# Fitting a nanobody to a DUF4406 protein

The surface this nanobody covers is mostly helical, with loops alongside. It belongs to a DUF4406 domain-containing protein from Streptomyces, and it mixes alanine, valine and leucine side chains with polar groups and positively charged arginines.

Target sequence: MILVAGPYRSGTGDDPHKLEANVRAMNQTALVLFRAGHLPVTGEALALPLLETAGSTQPGDPLFHEIFHPVAEQLLTRCDAVLRIGGPSEGADQMVARARAQGKCVYTSLTDVPAAR

Starting nanobody: EVQVVESGGGLVQPGGSLRLSCAASGFSSSNIKFLMAWYRQAPGNQHERVAIIWFDGKTDYRDSVKGRFTISRDNAKNTGYLQMNSLKSEDTAVYYCATILLNEDPGFSVNEYWGQGTQVTVSS

Predicted complex (target, then binder):
């Protein structure tokens, strides 16, 4: 299982179009990994529906910190690897650092991820 | 505007061969990397992936075409190919090229493009 980690809020000024673009980039990357025979996951795919259900109204509100970061962290513990994509992101870099500390594989380019078969 | 165009389809007898081409154009960056895949759809069936060539050049095939079809890529021409040998009537379908264009510097983008399809008919 491979976690796709990339910027969500970083560099966006919380512009909804830029947030959507970041989610699309992670999801399209995940789709490429899936077609290569991996099980891809993103923190956003799990956390954003939970945030909506909990009543989060703005990126970065208290619910965002209560739910988003713990979801991403718990998801990481179940992954074999992390693929880091996109530009500057403190959250994505922390996820990479945690993955390395847990002895997981870290890829920094989609082209470096071997096909599962 | 990015375009993906298939060519090389046609009518062929059972046991014959065809070579499909998939040309990608309309992007300005020379730093783009390509993943290419071929899909097909026969009337009444769902889309199925026939072959894929990964960013590192590794390939994978649907079991029903292994040993008969070969996918390849010419990065200098931004073109992929599907060599189809020992064609059977069950290979009759519209063949679609799907291309993933990856740019990791400057910026990050990953975009999927599909061609309009090329008809392959295997008939006596």
């Amino acid at each position: 299982m491979i976690l796709v980690a990339g910027p969500y809020r970083s560099g966006t000024g919380d512009d909804p179009h830029k947030l959507e673009a970041n989610v699309r980039a992670m999801n399209q990357t995940a789709l490429v990994l899936f077609r290569a025979g991996h099980l891809p996951v993103t923190g956003e795919a799990l956390a954003l529906p939970l945030l909506e259900t909990a009543g989060s109204t703005q990126p970065g509100d208290p619910l965002f910190h209560e739910i988003f970061h713990p979801v991403a962290e718990q998801l990481l513990t179940r992954c074999d690897a992390v693929l880091r994509i996109g530009g500057p992101s403190e959250g994505a870099d922390q996820m990479v650092a945690r993955a390395r500390a847990q002895g997981k594989c870290v890829y920094t380019s989609l082209t470096d991820v071997p096909a599962a078969r | 505007e990015v375009q993906v165009v298939e060519s090389g389809g046609g009518l062929v007898q059972p046991g014959g061969s065809l070579r499909l081409s998939c040309a990608a154009s309309g992007f300005s960056s020379s730093n783009i990397k390509f993943l290419m895949a071929w899909y097909r759809q026969a009337p009444g069936n769902q889309h199925e992936r026939v072959a894929i060539i990964w960013f590192d050049g590794k390939t994978d095939y649907r079991d029903s075409v292994k040993g008969r079809f070969t996918i390849s890529r010419d990065n200098a021409k931004n073109t992929g190919y599907l060599q189809m040998n020992s064609l059977k009537s069950e290979d009759t379908a519209v063949y679609y090229c799907a291309t993933i264009l990856l740019n990791e510097d400057p910026g990050f983008s990953v975009n999927e493009y599909w061609g309009q399809g090329t008809q392959v008919t295997v008939s006596s």

Every structure and binding outcome here comes from computation rather than experiment. Residues are numbered sequentially along each chain, not by an antibody scheme. Each trial mutates the running best and is compared with it, and the mutations fall in the binder's three recognition loops, CDR1, CDR2 and CDR3.

## CDR2 and CDR3 against the helices

Trial 1 is W54Y. The binder's Trp54, in CDR2, rests against target Val32, Ala36 and Ala115 and hydrogen-bonds to the backbone of target Val113. When you put W54Y into the binder, predicted affinity falls, so the start remains the running best. The variant cannot be placed reliably on the target, but tyrosine's smaller ring plausibly covers this patch less well.

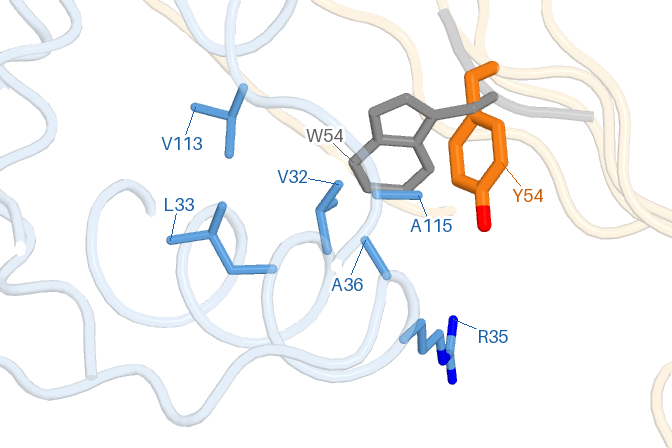
W54Y near target Val32, Ala36, Val113 and Ala115, with the old side chain in gray, the new one in orange and target residues in blue. Each close-up shows one of several predicted models, with close polar atoms joined by dashes; a bond that most other predictions lack is treated as absent in the text.

Trial 2, L102Y+F108N, changes two CDR3 residues. Leu102 touches target Leu110, while Phe108 lies against target Ala25, Ile85 and Gly86. Under this pair, predicted binding is far worse, and neither mutation is kept. No dependable arrangement of the complex emerges. Crowding at 102 and the loss of a nonpolar ring at 108 are both possible causes.

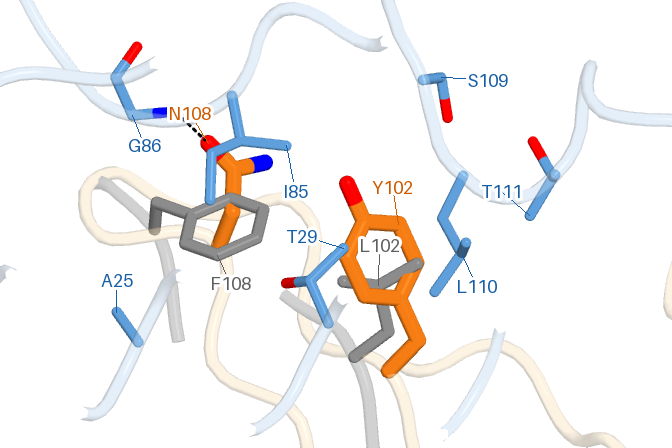
L102Y+F108N with target Ala25, Ile85, Gly86 and Leu110.

Trial 3 is E112D, at a CDR3 glutamate that forms a salt bridge with target Arg35. The computed effect is strongly unfavorable for binding, and Glu112 stays. The new contacts are uncertain. Aspartate keeps the charge but is one carbon shorter, which suggests that reach matters here.

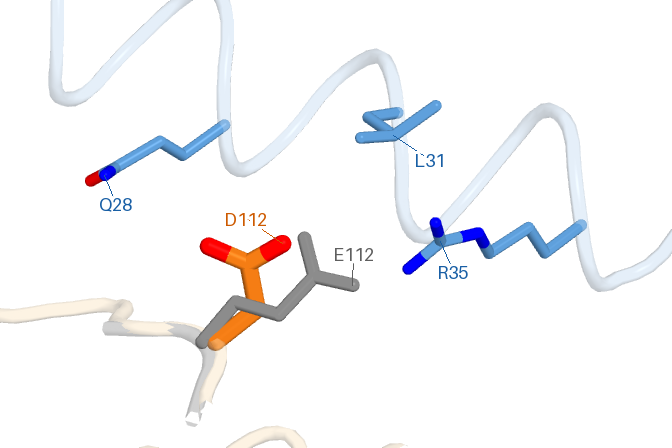
E112D with target Gln28, Leu31 and Arg35.

## CDR3 and the region around target Ala25 and Ser109

Trial 4 is V110I. The binder's Val110, in CDR3, leans on target Gln28. With isoleucine in its place, predicted affinity rises, and this variant becomes the running best. Ile110 still meets Gln28 and also reaches target Ala25, so its extra carbon probably fills some space along the helix. The gain comes even though binder Trp54 loses its hydrogen bond to target Val113.

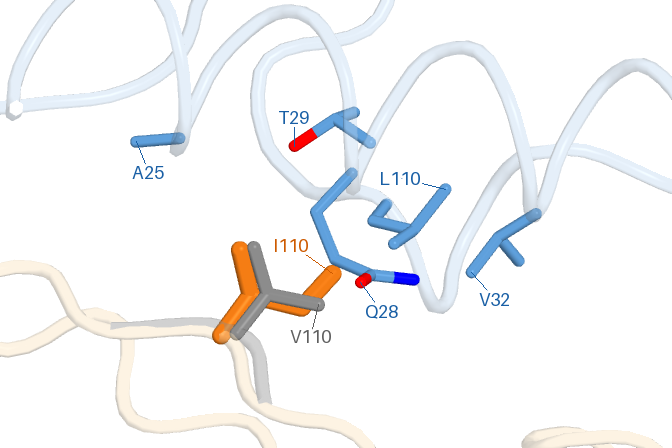
V110I with target Ala25, Gln28 and Thr29.

Trial 5 is E104Q. Glu104, in CDR3, sits against target Ser109 and hydrogen-bonds both to it and to the backbone of target Leu110. Under E104Q, modelled binding is much worse, so glutamate remains. There is no trustworthy structure to inspect. Glutamine is about the same size, but its neutral amide is a weaker hydrogen-bond acceptor than a carboxylate, which may be what this site notices.

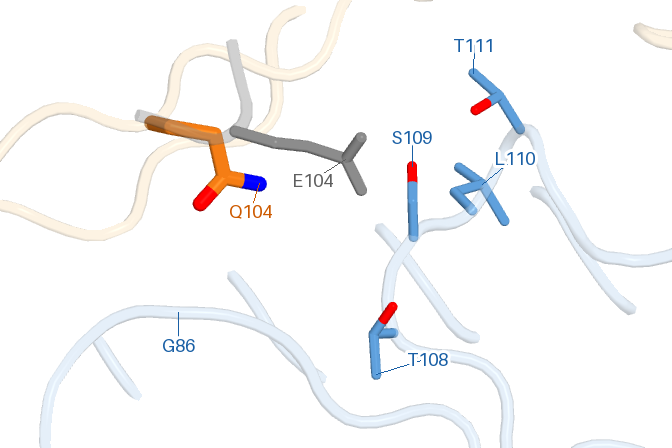
E104Q with target Thr108, Ser109 and Leu110.

Trial 6 combines L102W+I110N. Binder Leu102 contacts target Leu110, and binder Ile110 spans target Ala25 and Gln28. The predicted effect on binding is very unfavorable, and the pair is dropped. The binder's placement is unresolved. Tryptophan may be too bulky, asparagine may be too polar, or both.

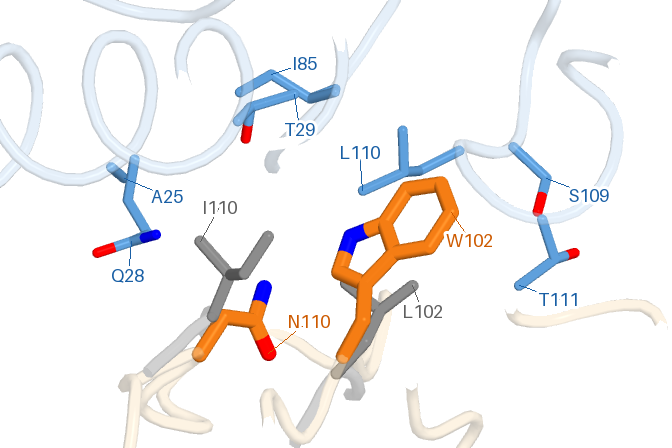
L102W+I110N laid onto the earlier design's pose, with target Ala25, Gln28 and Leu110.

Trial 7 is D60N+F108Y. Asp60, in CDR2, only grazes target Arg117, and binder Phe108 covers target Ala25, Ile85 and Gly86. When you put both mutations into the binder, predicted affinity rises, and they join V110I in the running best.

Asn60 now settles against target Arg117. Tyr108 keeps the ring's contacts and adds a hydrogen bond to target Thr29. Tyrosine seems well suited to a nonpolar patch with a hydroxyl at its edge, but either mutation could account for the gain.

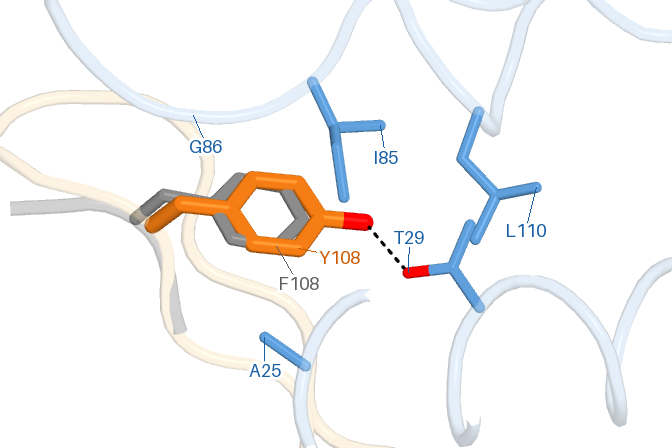
F108Y with target Ala25, Thr29, Ile85 and Gly86.

## CDR1, CDR3 and the edges of the contact

Trial 8 is D105G, at a CDR3 aspartate with no lasting contact with the target. Under D105G, predicted binding is essentially unaffected, and the running best keeps Asp105. Glycine does not engage the target either, which probably explains why the swap matters so little.

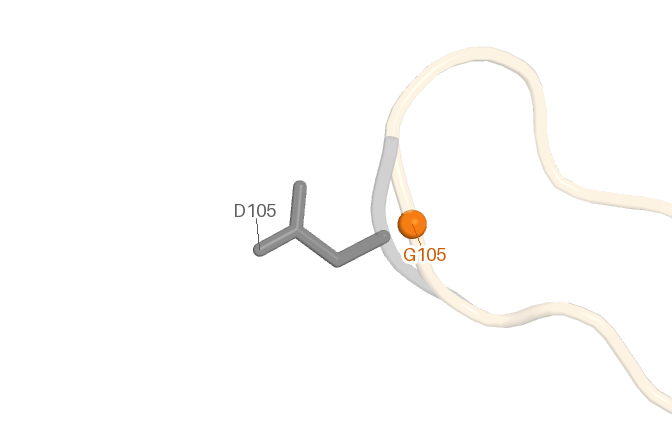
D105G, with no target residue near enough to be drawn.

Trial 9 is F34M+L35V+I110V. In CDR1, Phe34 has no consistent target contact and Leu35 just brushes target Val32. In CDR3, Ile110 touches target Ala25 and Gln28. The computed effect is favorable for binding, and all three mutations enter the running best.

Neither Met34 nor Val35 holds a contact with the target. The restored Val110 meets target Gln28 and Thr29, and binder Glu112 now lies snugly against target Arg35. Isoleucine outranked valine in trial 4, so the contacts offer no simple explanation. The CDR1 mutations may adjust how the loops sit, or the preference at 110 may depend on its neighbors.

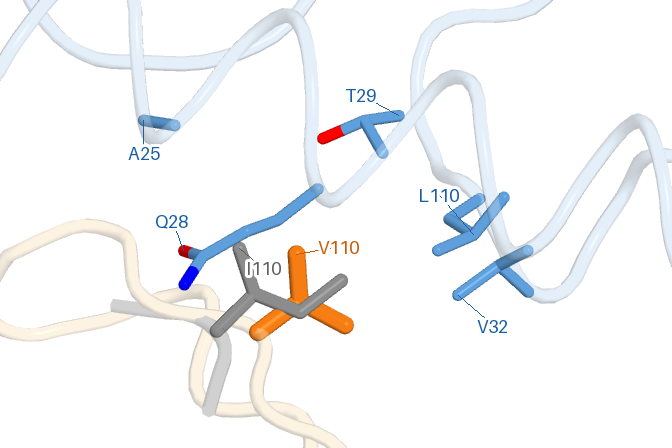
I110V with target Ala25, Gln28 and Thr29.

## Around target Leu110 and Val32

Trial 10 is L102V+D105G+E112L, all in CDR3. Leu102 touches target Leu110, Asp105 has no regular partner, and Glu112 lies along target Arg35 in a salt bridge. When you make these three changes, predicted affinity falls sharply, and none is carried forward.

Val102 still reaches target Leu110, and Gly105 remains uninvolved. Leu112 hardly meets target Arg35, and binder Val110 loses target Thr29. The missing salt bridge is a likely contributor, in line with E112D, though the mutation at 102 may share the blame.

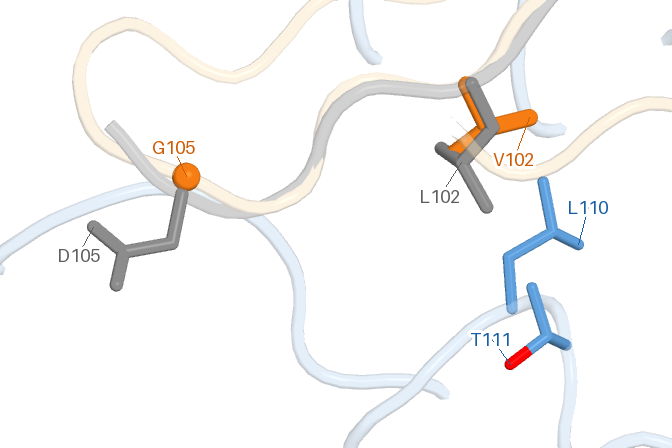
L102V+D105G with target Leu110 and Thr111.

Trial 11 is L102A alone, at the binder leucine that contacts target Leu110. Under L102A, predicted binding is worse, and leucine stays. Alanine makes no stable contact, presumably because it is too short. The rest of the interface shifts too: binder Phe55 picks up target Val32, and binder Val110 trades target Thr29 for target Leu110. Target Arg117 loses its backbone hydrogen bond with binder Arg49 and its packing with binder Trp54.

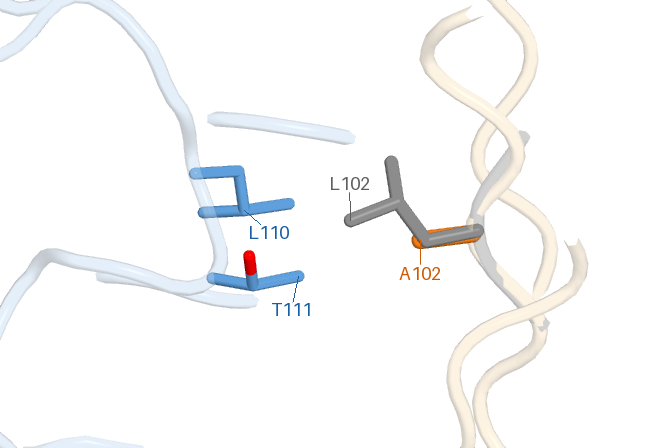
L102A with target Leu110 and Thr111.

Trial 12 is F55T+I100A. Phe55, in CDR2, covers target Leu110 and Thr111, while Ile100, in CDR3, presses on target Val32. The expected effect is strongly unfavorable for binding, and the running best stands. The prediction gives no reliable geometry. Both mutations remove nonpolar bulk that faces nonpolar target residues, a likely cost that cannot be divided between them.

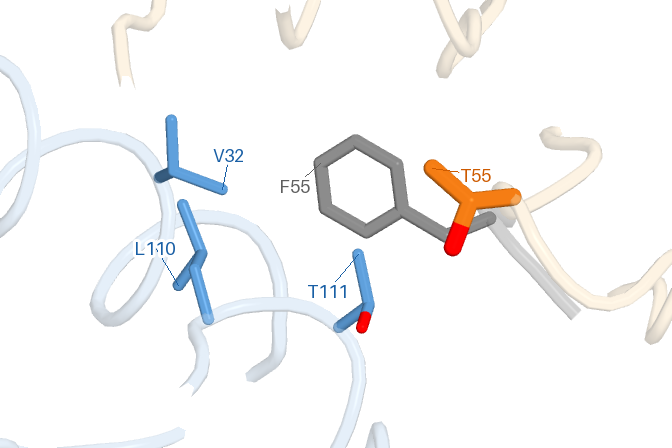
F55T laid onto the earlier design's pose, with target Val32, Leu110 and Thr111.

Trial 13 is E104Y+V110Q. Binder Glu104 hydrogen-bonds to target Ser109 and the backbone of target Leu110, and binder Val110 sits against target Gln28 and Thr29. When you put this pair into the binder, modelled affinity drops steeply, and both are set aside. Where the new side chains would lie is unclear. Losing the carboxylate may be enough, given E104Q, and a longer, polar residue at 110 could add to the cost.

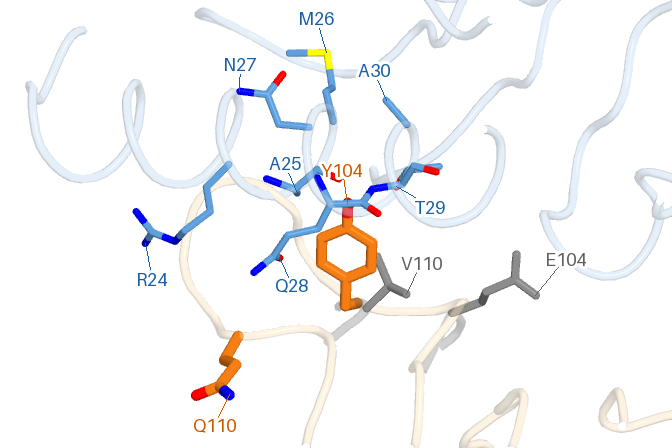
E104Y+V110Q laid onto the earlier design's pose, with target Ala25, Gln28 and Thr29.

## CDR2 and target Arg117

Trial 14 is W54F+N60A+Y108F. In the running best, Trp54 contacts target Arg35, Ala36, Ala115 and Arg117, and hydrogen-bonds to that last residue's backbone. Binder Asn60 also touches Arg117, while binder Tyr108 covers target Ala25, Ile85 and Gly86 and bonds to target Thr29.

Under these mutations, predicted binding is far worse, and none is kept. The complex is too uncertain to read contacts from. Each change removes a hydrogen-bonding group, so the polar atoms of the two aromatic residues may matter, but the trial isolates neither.

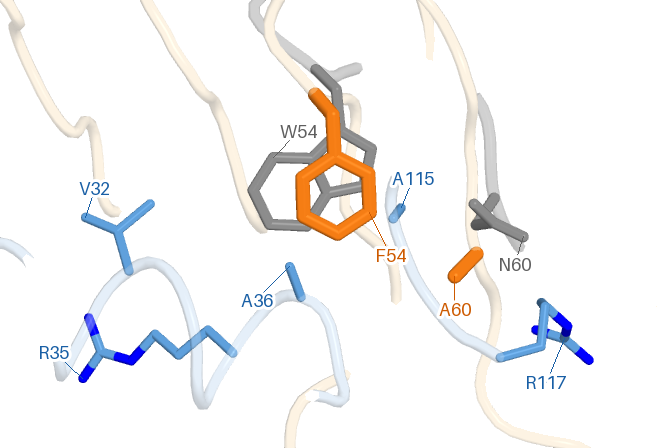
W54F+N60A with target Arg35, Ala36, Ala115 and Arg117.

Trial 15 is N60D+I100T. Binder Asn60 rests on target Arg117, and binder Ile100 on target Val32. The predicted effect is unfavorable for binding, leaving the running best unchanged.

Asp60 has no settled contact, and Thr100 only skims target Val32, which binder Phe55 now touches. The binder's Trp54 and its framework residue Arg49 both lose their hydrogen bonds to the backbone of target Arg117. The close approach between the two arginines' positive charges also disappears, but apparently that relief does not make up for the lost contacts.

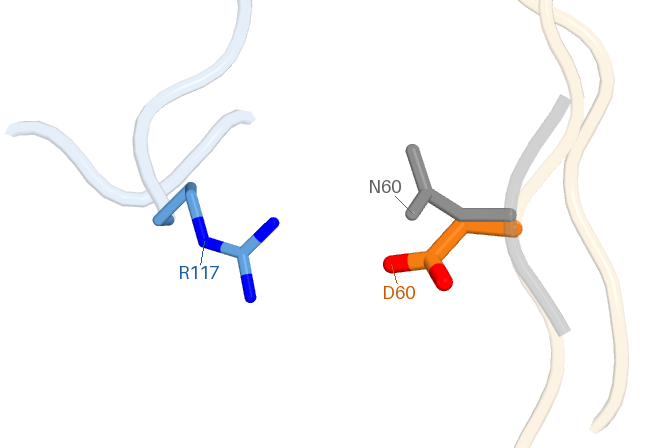
N60D with target Arg117.

Trial 16 is N60E, which replaces the binder asparagine beside target Arg117 with a longer, negative side chain. When you put N60E into the binder, predicted affinity falls a long way, and Asn60 stays.

Glu60 makes only glancing contact with target Ala115 and forms no salt bridge. Binder Arg49 and Trp54 again lose their bonds to the Arg117 backbone, and Trp54 no longer lies against that residue. Asparagine may help hold the target's terminal arginine where these neighbors can reach it. A nearby opposite charge is no guarantee of a pairing.

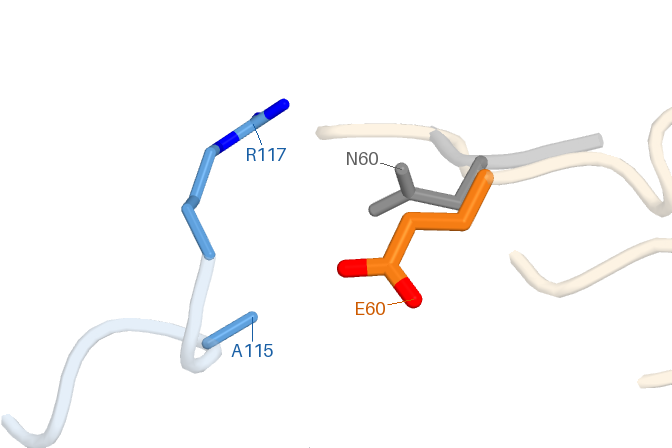
N60E with target Ala115 and Arg117.

## CDR3 beside target Leu110 and Ile85

Trial 17 is L102V by itself, shortening the binder side chain that meets target Leu110. Under L102V, computed binding is worse, and Leu102 is retained. Val102 touches target Leu110 and Thr111, and binder Phe55 gains target Val32. Meanwhile, binder Val110 swaps target Thr29 for target Leu110, and binder Glu112 fits less closely against target Arg35. Some of these shifts also follow L102A, suggesting that a shorter residue here makes the surrounding interface settle less well.

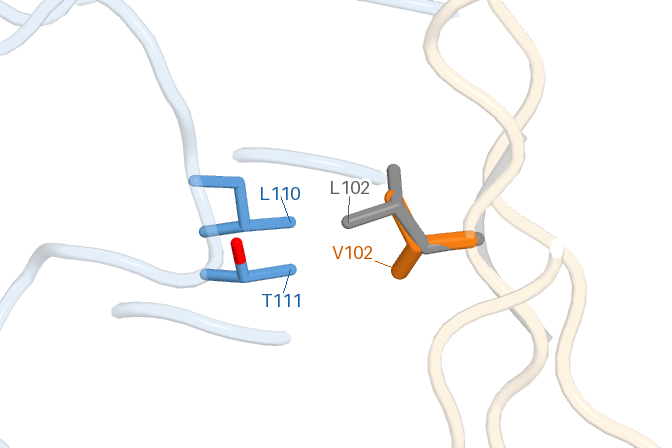
L102V with target Leu110 and Thr111.

Trial 18 is N60S+L102I+Y108R. Binder Asn60 and Leu102 contact target Arg117 and Leu110, respectively, and binder Tyr108 lies over target Ala25, Ile85 and Gly86 while bonding to target Thr29. The predicted effect is highly unfavorable for binding, and the mutations are not adopted. No clear binding geometry results. A charged arginine on a largely nonpolar patch is one plausible cause, though the other two mutations may contribute.

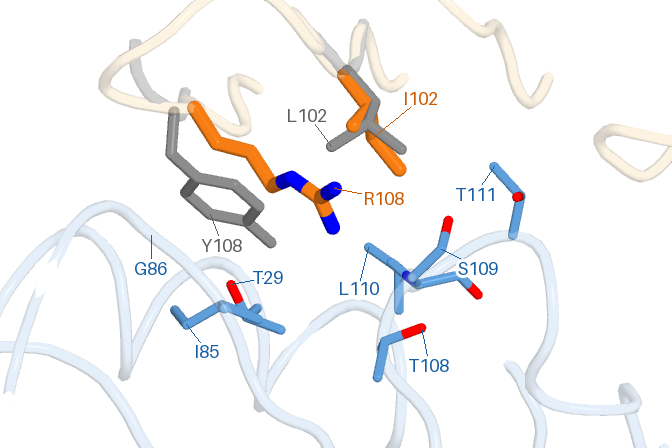
L102I+Y108R laid onto the earlier design's pose, with target Thr29, Ile85, Gly86 and Leu110.

## The whole interface

The overall best is the design from trial 9, whose predicted binding is far better than the start's. It carries F34M+L35V+D60N+F108Y, with position 110 back at valine, and its interface is modelled with confidence.

Final nanobody: EVQVVESGGGLVQPGGSLRLSCAASGFSSSNIKMVMAWYRQAPGNQHERVAIIWFDGKTNYRDSVKGRFTISRDNAKNTGYLQMNSLKSEDTAVYYCATILLNEDPGYSVNEYWGQGTQVTVSS

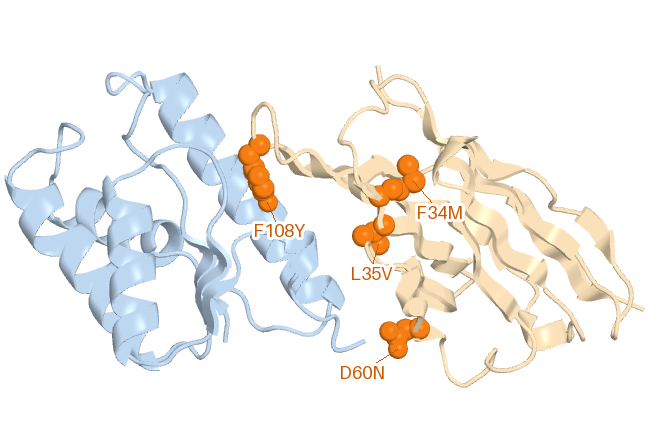
The whole final complex, with the target in pale blue, the binder in pale orange and the side chains that differ from the start as orange spheres.

The predictions favor a binder with well-sized nonpolar side chains against the target's helices. Leucine at binder position 102 suits target Leu110 better than alanine or valine does, and tryptophan at 54 outranks tyrosine near target Ala36 and Ala115. Binder Phe55 on target Leu110 and Thr111, Ile100 on target Val32, and Tyr108 between target Ile85 and Thr29 also look worth keeping, although that evidence comes from combined mutations. Binder position 110 accommodates valine or isoleucine, while 105 tolerates glycine.

Among the polar contacts, the predictions favor glutamate at binder position 104, for target Ser109 and the adjoining backbone, and glutamate at 112, with the length to reach target Arg35. At 60 they favor a neutral asparagine beside target Arg117, whose backbone bonds to binder Arg49 and Trp54. They weigh against glutamate at 60, against trimming the nonpolar contacts, and against assuming that look-alike swaps such as E104Q and E112D are harmless.